# Redesigning a minibinder against a barstar family protein

The target is a barstar family protein from the Terrabacteria group.

Target sequence: MEIKIRYSDVQDRKSFMIWVKKGFGWDVNNLDALADCLSEGEMEYYFYLEQADLAKMSIGSFSYCFLKMLVFLVSEEQRFHLELI

Starting binder: MRRRRRLDEDDDEAIAALIKLLIIFKQKDEEEFRKYAREILGLDEEDIEKMAEAMREFIEEYKERGGFSFEDAKKLLREIEEALQ

The predicted pose of the binder on its target:
């Protein structure tokens, strides 16, 4: 499953919840809950993140915490992939 | 929510920080680069210069590709760690 993430999708908690519901159909309200939902299945995920969007993810922001959650997933299981395009 | 799936959460933090530092470095924001390297990675000025040199080489290597993967970032982290020893 290929997923392109834009800064606007994850810039804050409200945007994140809308993006998750629209893209996954899940009613989650935090990063840990999304990580749990992704980890429960067996699906292979390819995440794409533009460098211009990365630039907007200020340290200490919600979007930076989202980046950390992606790095955690990709480092823990081979079925998760991250490309910085 | 899972507390811990693996032993080495510090690598996740380091990789996420490295990815952000690489983007800041590409933007030529020297003050933010050094501030972040000091605050998140705890590097002194000598080590910051070694990291910067490794990042310069990485950027030159990937100049034509339009992106890099998580595995490329992991390799860069290992190269930086070796240079800092």
């Amino acid at each position: 499953m290929e997923i392109k993430i834009r800064y606007s999708d994850v810039q804050d908690r409200k945007s994140f919840m809308i993006w998750v519901k629209k893209g996954f159909g899940w009613d989650v309200n935090n990063l840990d809950a999304l990580a749990d939902c992704l980890s429960e299945g067996e699906m292979e995920y390819y995440f794409y993140l533009e460098q211009a969007d990365l630039a907007k993810m200020s340290i200490g922001s919600f979007s930076y915490c989202f980046l950390k959650m992606l790095v955690f997933l990709v480092s823990e299981e081979q079925r998760f992939h991250l490309e910085l395009i | 929510m899972r507390r811990r799936r693996r032993l080495d959460e510090d690598d996740d933090e380091a990789i996420a920080a490295l990815i952000k530092l690489l983007i800041i470095f590409k933007q030529k924001d020297e003050e933010e680069f050094r501030k972040y390297a000091r605050e998140i990675l705890g590097l002194d000025e000598e080590d910051i210069e070694k990291m910067a040199e490794a990042m310069r080489e990485f950027i030159e290597e990937y100049k034509e590709r339009g992106g890099f993967s998580f595995e490329d970032a992991k390799k860069l982290l290992r190269e930086i760690e070796e240079a800092l020893q």

All structures and binding changes here are computed, and none is measured in the lab.

## Isoleucine 23 to lysine, tyrosine 36 to threonine

In the model, do these two binder substitutions tighten or loosen the complex? They loosen it greatly, leaving no reliable pose. In the parent sequence, first-helix Ile23 rests against target Gln51, Leu54 and Ala55, and second-helix Tyr36 against target Ile59. Lysine brings charge to a largely nonpolar patch and threonine has less reach, so either could be responsible.

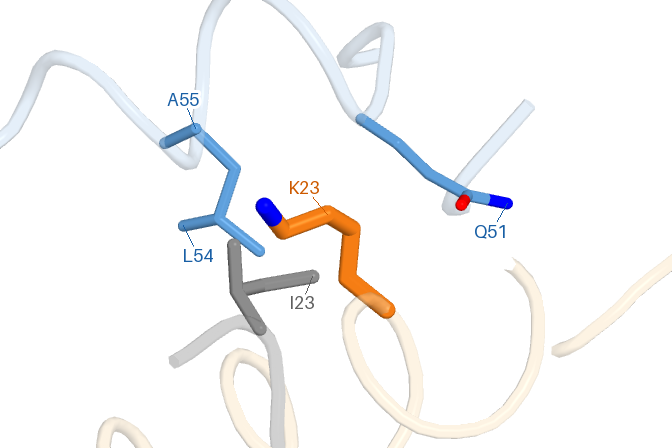
Isoleucine 23 to lysine beside target Gln51, Leu54 and Ala55, with the old side chain gray, the new one orange and target residues blue. In every panel, a dashed line is a polar contact in that particular model; the description keeps to bonds found in a majority of the models.

## Arginine 6 to glutamine, alanine 16 to histidine

Is predicted complex formation favoured or disfavoured by this pair? Strongly disfavoured, with no convincing placement of the binder. Arg6, in a loop, has no lasting target contact, whereas first-helix Ala16 sits against target Lys68. A histidine ring may crowd that spot, though its effect is not isolated.

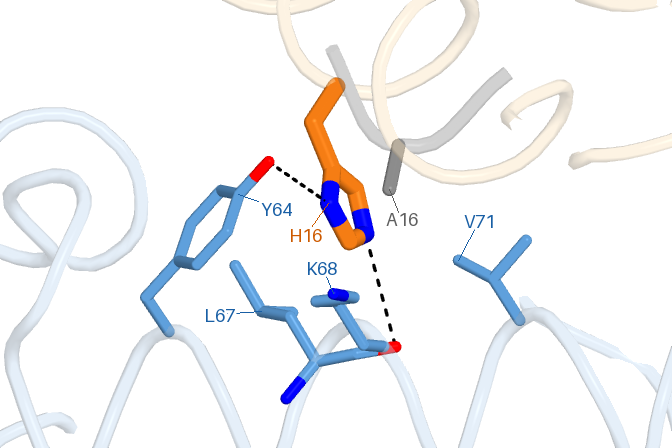
Alanine 16 to histidine near target Tyr64, Leu67, Lys68 and Val71.

## Glutamine 27 to arginine, phenylalanine 70 to tyrosine

Is this mutant predicted to bind more tightly or more loosely than the parent sequence? More loosely. Binder position 27 only grazes target Ala55 either way. In the fourth helix, Tyr70 keeps phenylalanine's packing on target Val74 and Ser75 and its backbone hydrogen bond with Leu82, and adds target Val71. These contacts do not explain the decline.

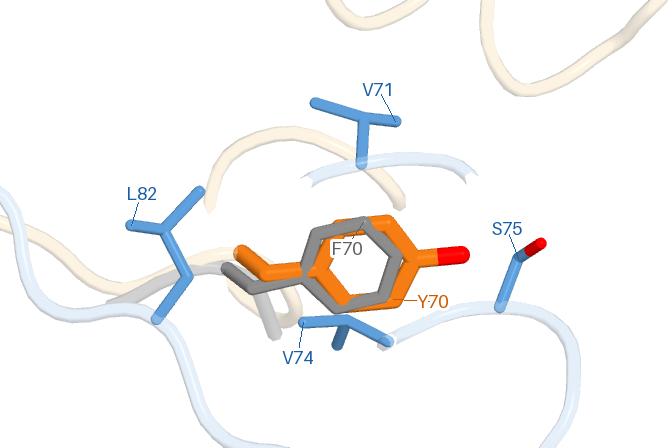
Phenylalanine 70 to tyrosine among target Val71, Val74, Ser75 and Leu82.

## Phenylalanine 70 to leucine

Does leucine here tighten or loosen the modelled complex? It loosens it sharply, and the pose becomes uncertain. Leucine is still hydrophobic, so the surface around target Val74 and Ser75 probably needs the breadth of an aromatic ring.

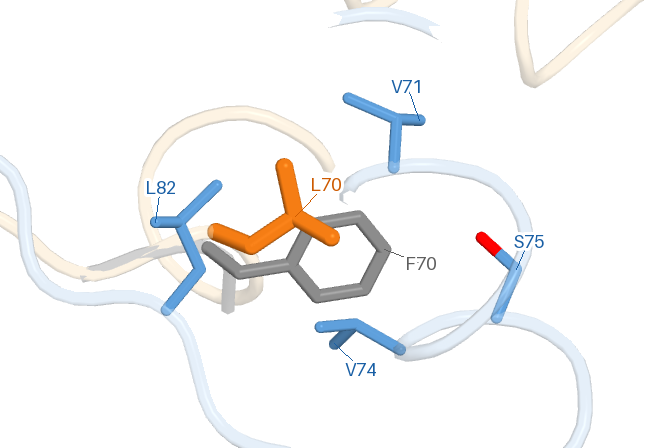
Phenylalanine 70 to leucine among target Val71, Val74, Ser75 and Leu82.

## Tyrosine 36 to phenylalanine

Does the model favour or disfavour the complex with Phe36? It disfavours it heavily. Only a hydroxyl is removed, and both rings lie against target Ile59, so the contacts leave this drop unexplained.

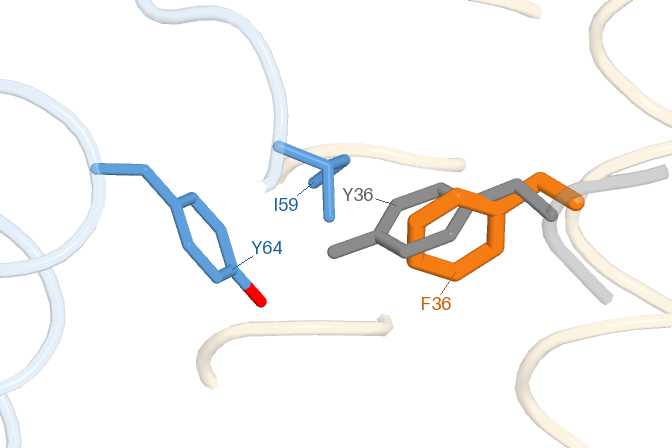
Tyrosine 36 to phenylalanine near target Ile59 and Tyr64.

## Tyrosine 36 to aspartate, isoleucine 40 to methionine

Should we expect tighter or looser binding from this mutant? Much looser. Both second-helix positions still touch target Ile59. A carboxylate and a flexible methionine may cover it less well together, but the blame cannot be divided.

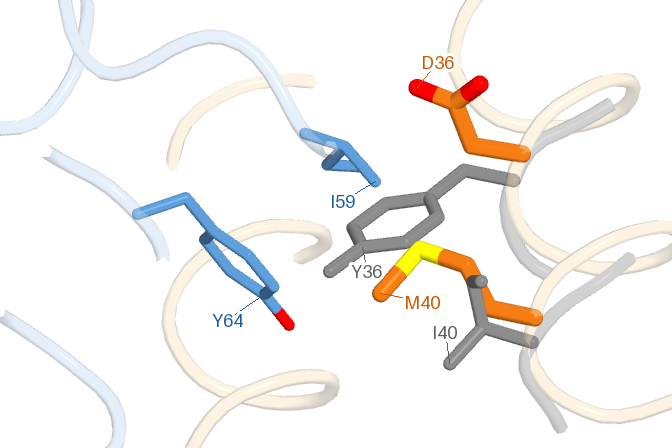
Tyrosine 36 to aspartate and isoleucine 40 to methionine near target Ile59 and Tyr64.

## Alanine 17 to leucine, phenylalanine 70 to tyrosine

In the model, does this pair tighten or loosen the complex? It tightens it, and the mutant becomes the parent sequence. First-helix Ala17 hardly reaches target Tyr64, but Leu17 hydrogen-bonds to it through the backbone, suggesting a small shift in seating. Tyr70 again adds target Val71, while binder Glu13 loses its salt bridge with target Lys68. Tyr70 also appeared in a weaker mutant, so Leu17 may matter, but neither is tested alone.

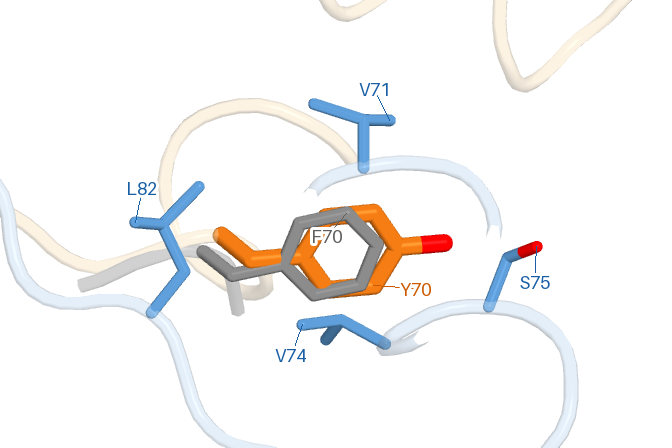
Phenylalanine 70 to tyrosine beside target Val71, Val74, Ser75 and Leu82.

## Phenylalanine 68 to leucine

Is complex formation predicted to be favoured or disfavoured by Leu68? Strongly disfavoured. This binder loop residue keeps both its backbone hydrogen bond and its packing with target Leu84, and contacts even appear elsewhere, with target Gln51 and Ile59. The contacts do not account for the loss, though the ring may fill space that leucine cannot.

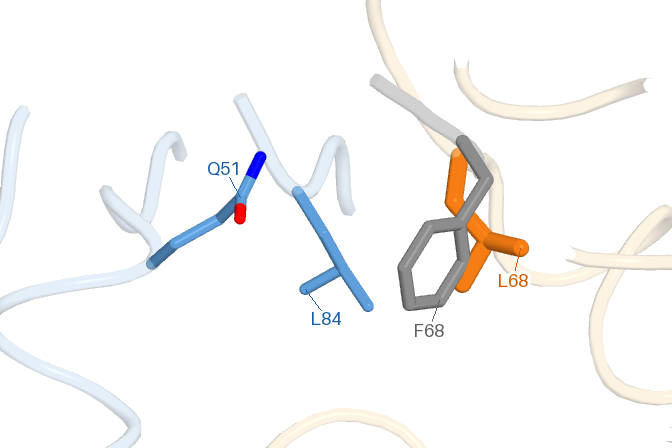
Phenylalanine 68 to leucine near target Gln51 and Leu84.

## Leucine 17 to valine, lysine 26 to arginine

Does this mutant's predicted binding come out tighter or looser than the parent's? Looser. Arg26, in the first helix, keeps lysine's hydrogen bond to target Gln51 and adds packing, and binder Glu13 regains its salt bridge. Val17, however, loses the backbone bond to target Tyr64, which may outweigh those gains.

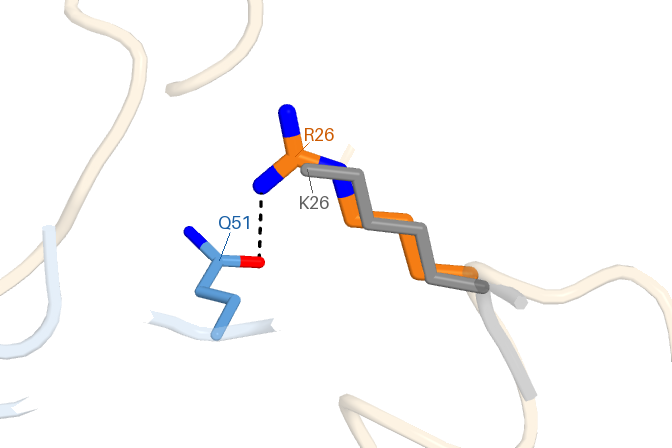
Lysine 26 to arginine beside target Gln51.

## Serine 69 to leucine

Does Leu69 tighten or loosen the computed complex? Neither, and the parent sequence stays. Ser69, in the binder's loop, skims target Leu82, Glu83 and Leu84. Leucine settles against Glu83, and binder Ala16 picks up target Leu67, but a greasy side chain probably gains little beside a charged one.

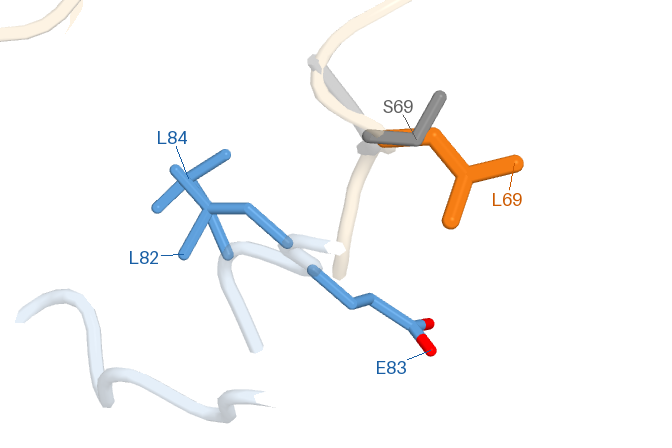
Serine 69 to leucine near target Leu82, Glu83 and Leu84.

## Tyrosine 36 to aspartate

Does aspartate alone favour or disfavour the modelled complex? Neither, and it is not kept. Asp36 scarcely touches target Ile59, but binder Ile40 now packs there, perhaps compensating. Tyrosine is thus dispensable in this parent sequence, which makes the earlier phenylalanine result harder to interpret.

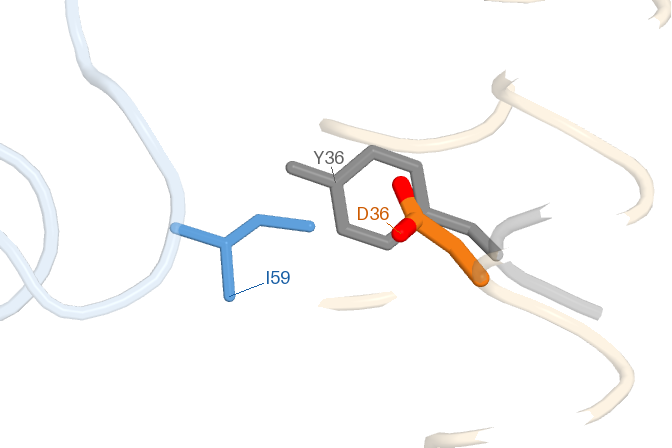
Tyrosine 36 to aspartate beside target Ile59.

## Glutamate 13 to tryptophan, lysine 26 to isoleucine

Is this mutant expected to bind more tightly or more loosely? Far more loosely, with no dependable pose. First-helix Glu13 only brushes target Tyr64 and Lys68 in this parent, and tryptophan may be too bulky there. Isoleucine cannot make Lys26's side-chain hydrogen bond to target Gln51. Either could do the damage.

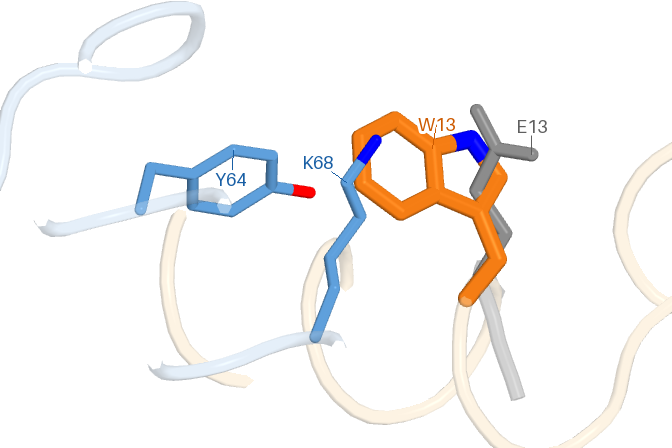
Glutamate 13 to tryptophan, laid onto the parent's pose, near target Tyr64 and Lys68.

## Glycine 67 to serine

In the model, does Ser67 tighten or loosen the complex? It tightens it, and is carried forward. Gly67, in the binder's loop, makes only glancing contact with target Gln51, Leu84 and Ile85. Serine hydrogen-bonds to target Glu83 and nestles against Glu83 and Ile85. A small hydroxyl suits an acidic neighbour, and replacing glycine may also steady the loop.

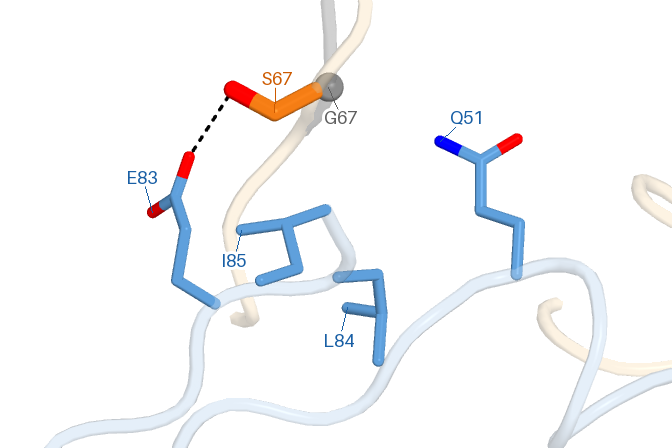
Glycine 67 to serine among target Gln51, Glu83, Leu84 and Ile85.

## Aspartate 12 to alanine, aspartate 29 to glutamine

Is predicted complex formation favoured or disfavoured by this pair? Favoured, and both substitutions join the parent sequence. First-helix position 12 lies against target Val71 and Phe72 before and after, while loop position 29 has no lasting target contact. Removing a charge from that hydrophobic patch is a plausible benefit, though not an isolated one.

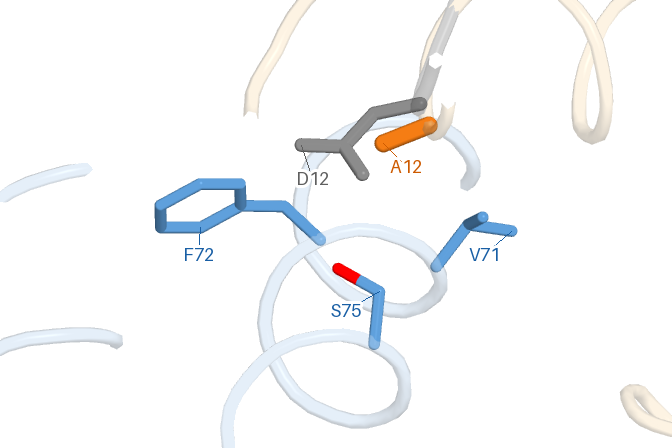
Aspartate 12 to alanine near target Val71, Phe72 and Ser75.

## Serine 69 to threonine

Is the Thr69 mutant predicted to bind more tightly or more loosely? About as well, so serine stays. Like leucine, threonine turns a faint touch into packing on target Glu83 without evident benefit, suggesting a tolerant position.

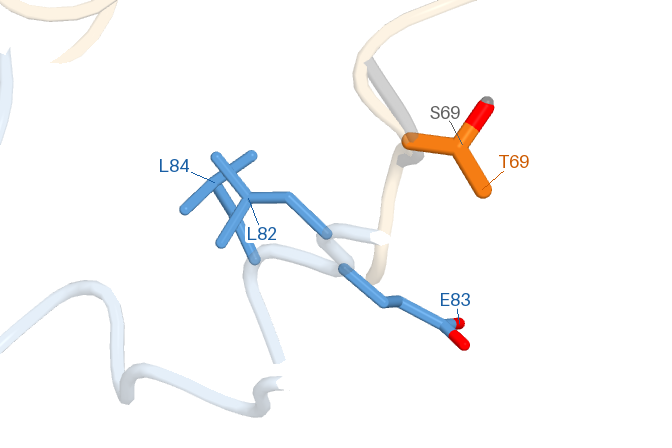
Serine 69 to threonine near target Leu82, Glu83 and Leu84.

## Glutamate 13 to alanine, isoleucine 40 to glutamine

Do these substitutions tighten or loosen the modelled complex? Neither, and they are left behind. Ala13 gives up the salt bridge and packing that Glu13 makes with target Lys68 in this parent, and Gln40 loses hold of target Ile59. Neither contact appears essential, perhaps because both are peripheral.

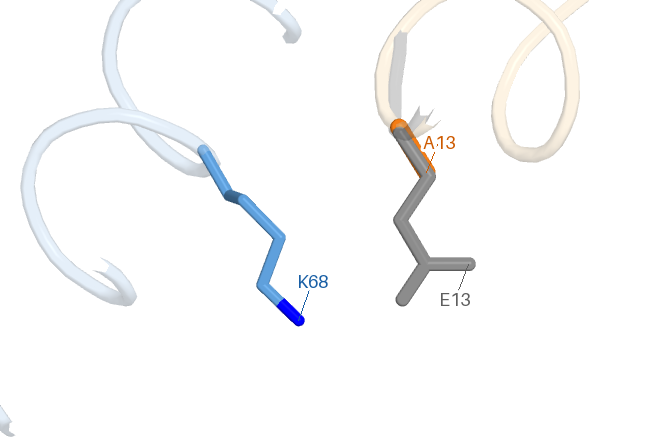
Glutamate 13 to alanine beside target Lys68.

## Glutamate 13 to aspartate, isoleucine 24 to glutamine

Does the model favour or disfavour the complex with this pair? It disfavours it. The shorter Asp13 loses the salt bridge to target Lys68, but so did alanine without evident cost. First-helix position 24 has no stable target contact either way, so glutamine might instead disturb the binder's own packing.

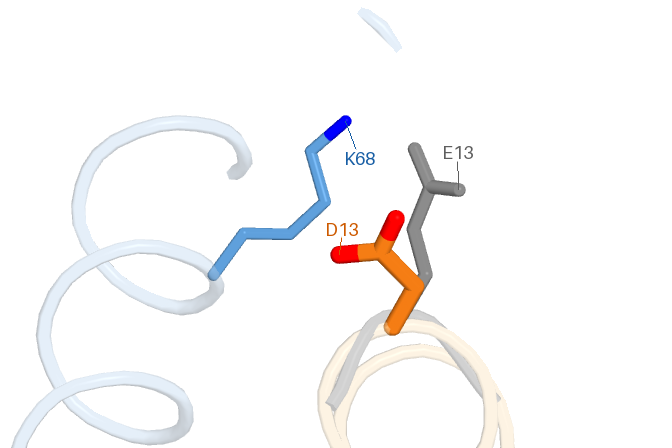
Glutamate 13 to aspartate beside target Lys68.

## Glutamate 13 to aspartate, isoleucine 23 to valine

Should we expect this mutant to bind more tightly or more loosely? About the same, so the parent sequence stands. Val23 preserves isoleucine's packing on target Gln51, Leu54 and Ala55, as suits a similar branched hydrophobe. Asp13 again lacks the salt bridge, which points suspicion for the previous loss toward Gln24.

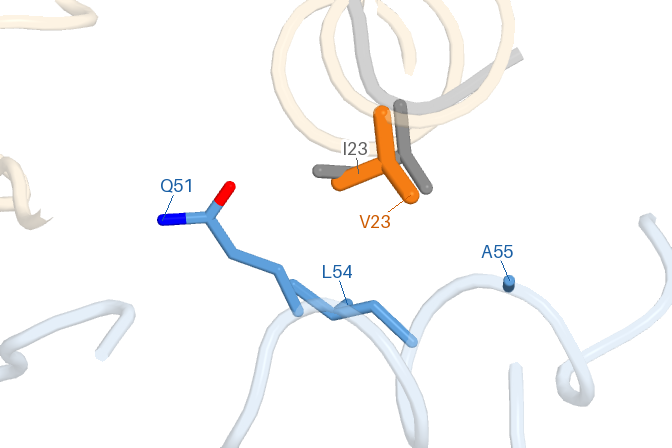
Isoleucine 23 to valine beside target Gln51, Leu54 and Ala55.

## Glycine 66 to valine, tyrosine 70 to glutamate

In the model, does this pair tighten or loosen the complex? It loosens it greatly. Val66 loses glycine's backbone hydrogen bond to target Gln51, possibly by distorting the loop. Glu70 still bonds to the backbone of target Leu82 and packs on it and Val74, but lets go of Val71 and Ser75, putting charge on a mostly nonpolar surface. Binder Ala16 also trades target Val71 for Tyr64. Either substitution could be costly.

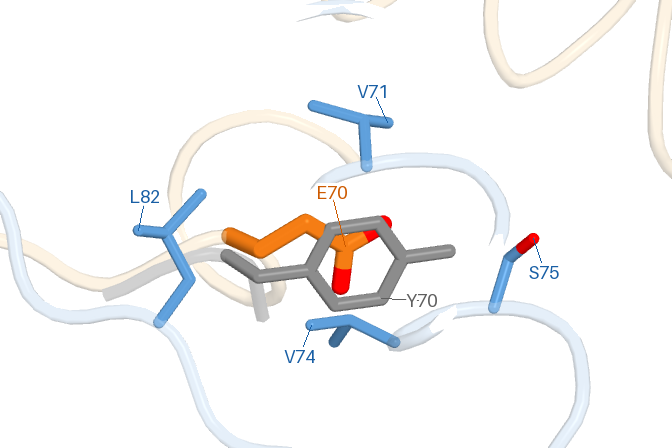
Tyrosine 70 to glutamate among target Val71, Val74, Ser75 and Leu82.

## What this target wants from a binder

The best design carries Ala12, Leu17, Gln29, Ser67 and Tyr70, and is predicted to bind far better than the start, with a confidently modelled interface.

Final binder: MRRRRRLDEDDAEAIALLIKLLIIFKQKQEEEFRKYAREILGLDEEDIEKMAEAMREFIEEYKERGSFSYEDAKKLLREIEEALQ

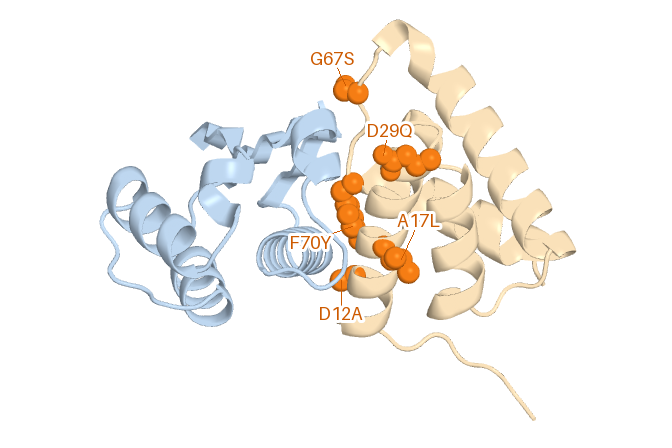
The final complex, with the target pale blue, the binder pale orange and side chains that differ from the start as orange spheres.

Along the binder's first helix, the predictions favour alanines at 12 and 16 and Ile15 against target Val71, Leu17 beside target Tyr64, and isoleucine or valine at 23 on target Leu54 and Ala55. They favour a hydrogen-bond donor at 26 for target Gln51. Ile19, on target Leu54 and Leu84, and Lys20, bonded to the target backbone at Leu54, Ala55 and Met57, remain untested parts of the interface.

Along the target's final strand, they favour binder Gly66, Ser67 for its hydrogen bond to target Glu83, and aromatic rings at 68 and 70, whose backbones pair with target Leu84 and Leu82. Binder positions 13, 40 and 69 tolerate some change, and 36 behaves inconsistently.

The clearest things to avoid are leucine at 68 or 70 and phenylalanine at 36, each predicted to be costly alone. Paired substitutions also caution against bulk at 13, 16 or 66, charge at 23 or 70, and glutamine at 24.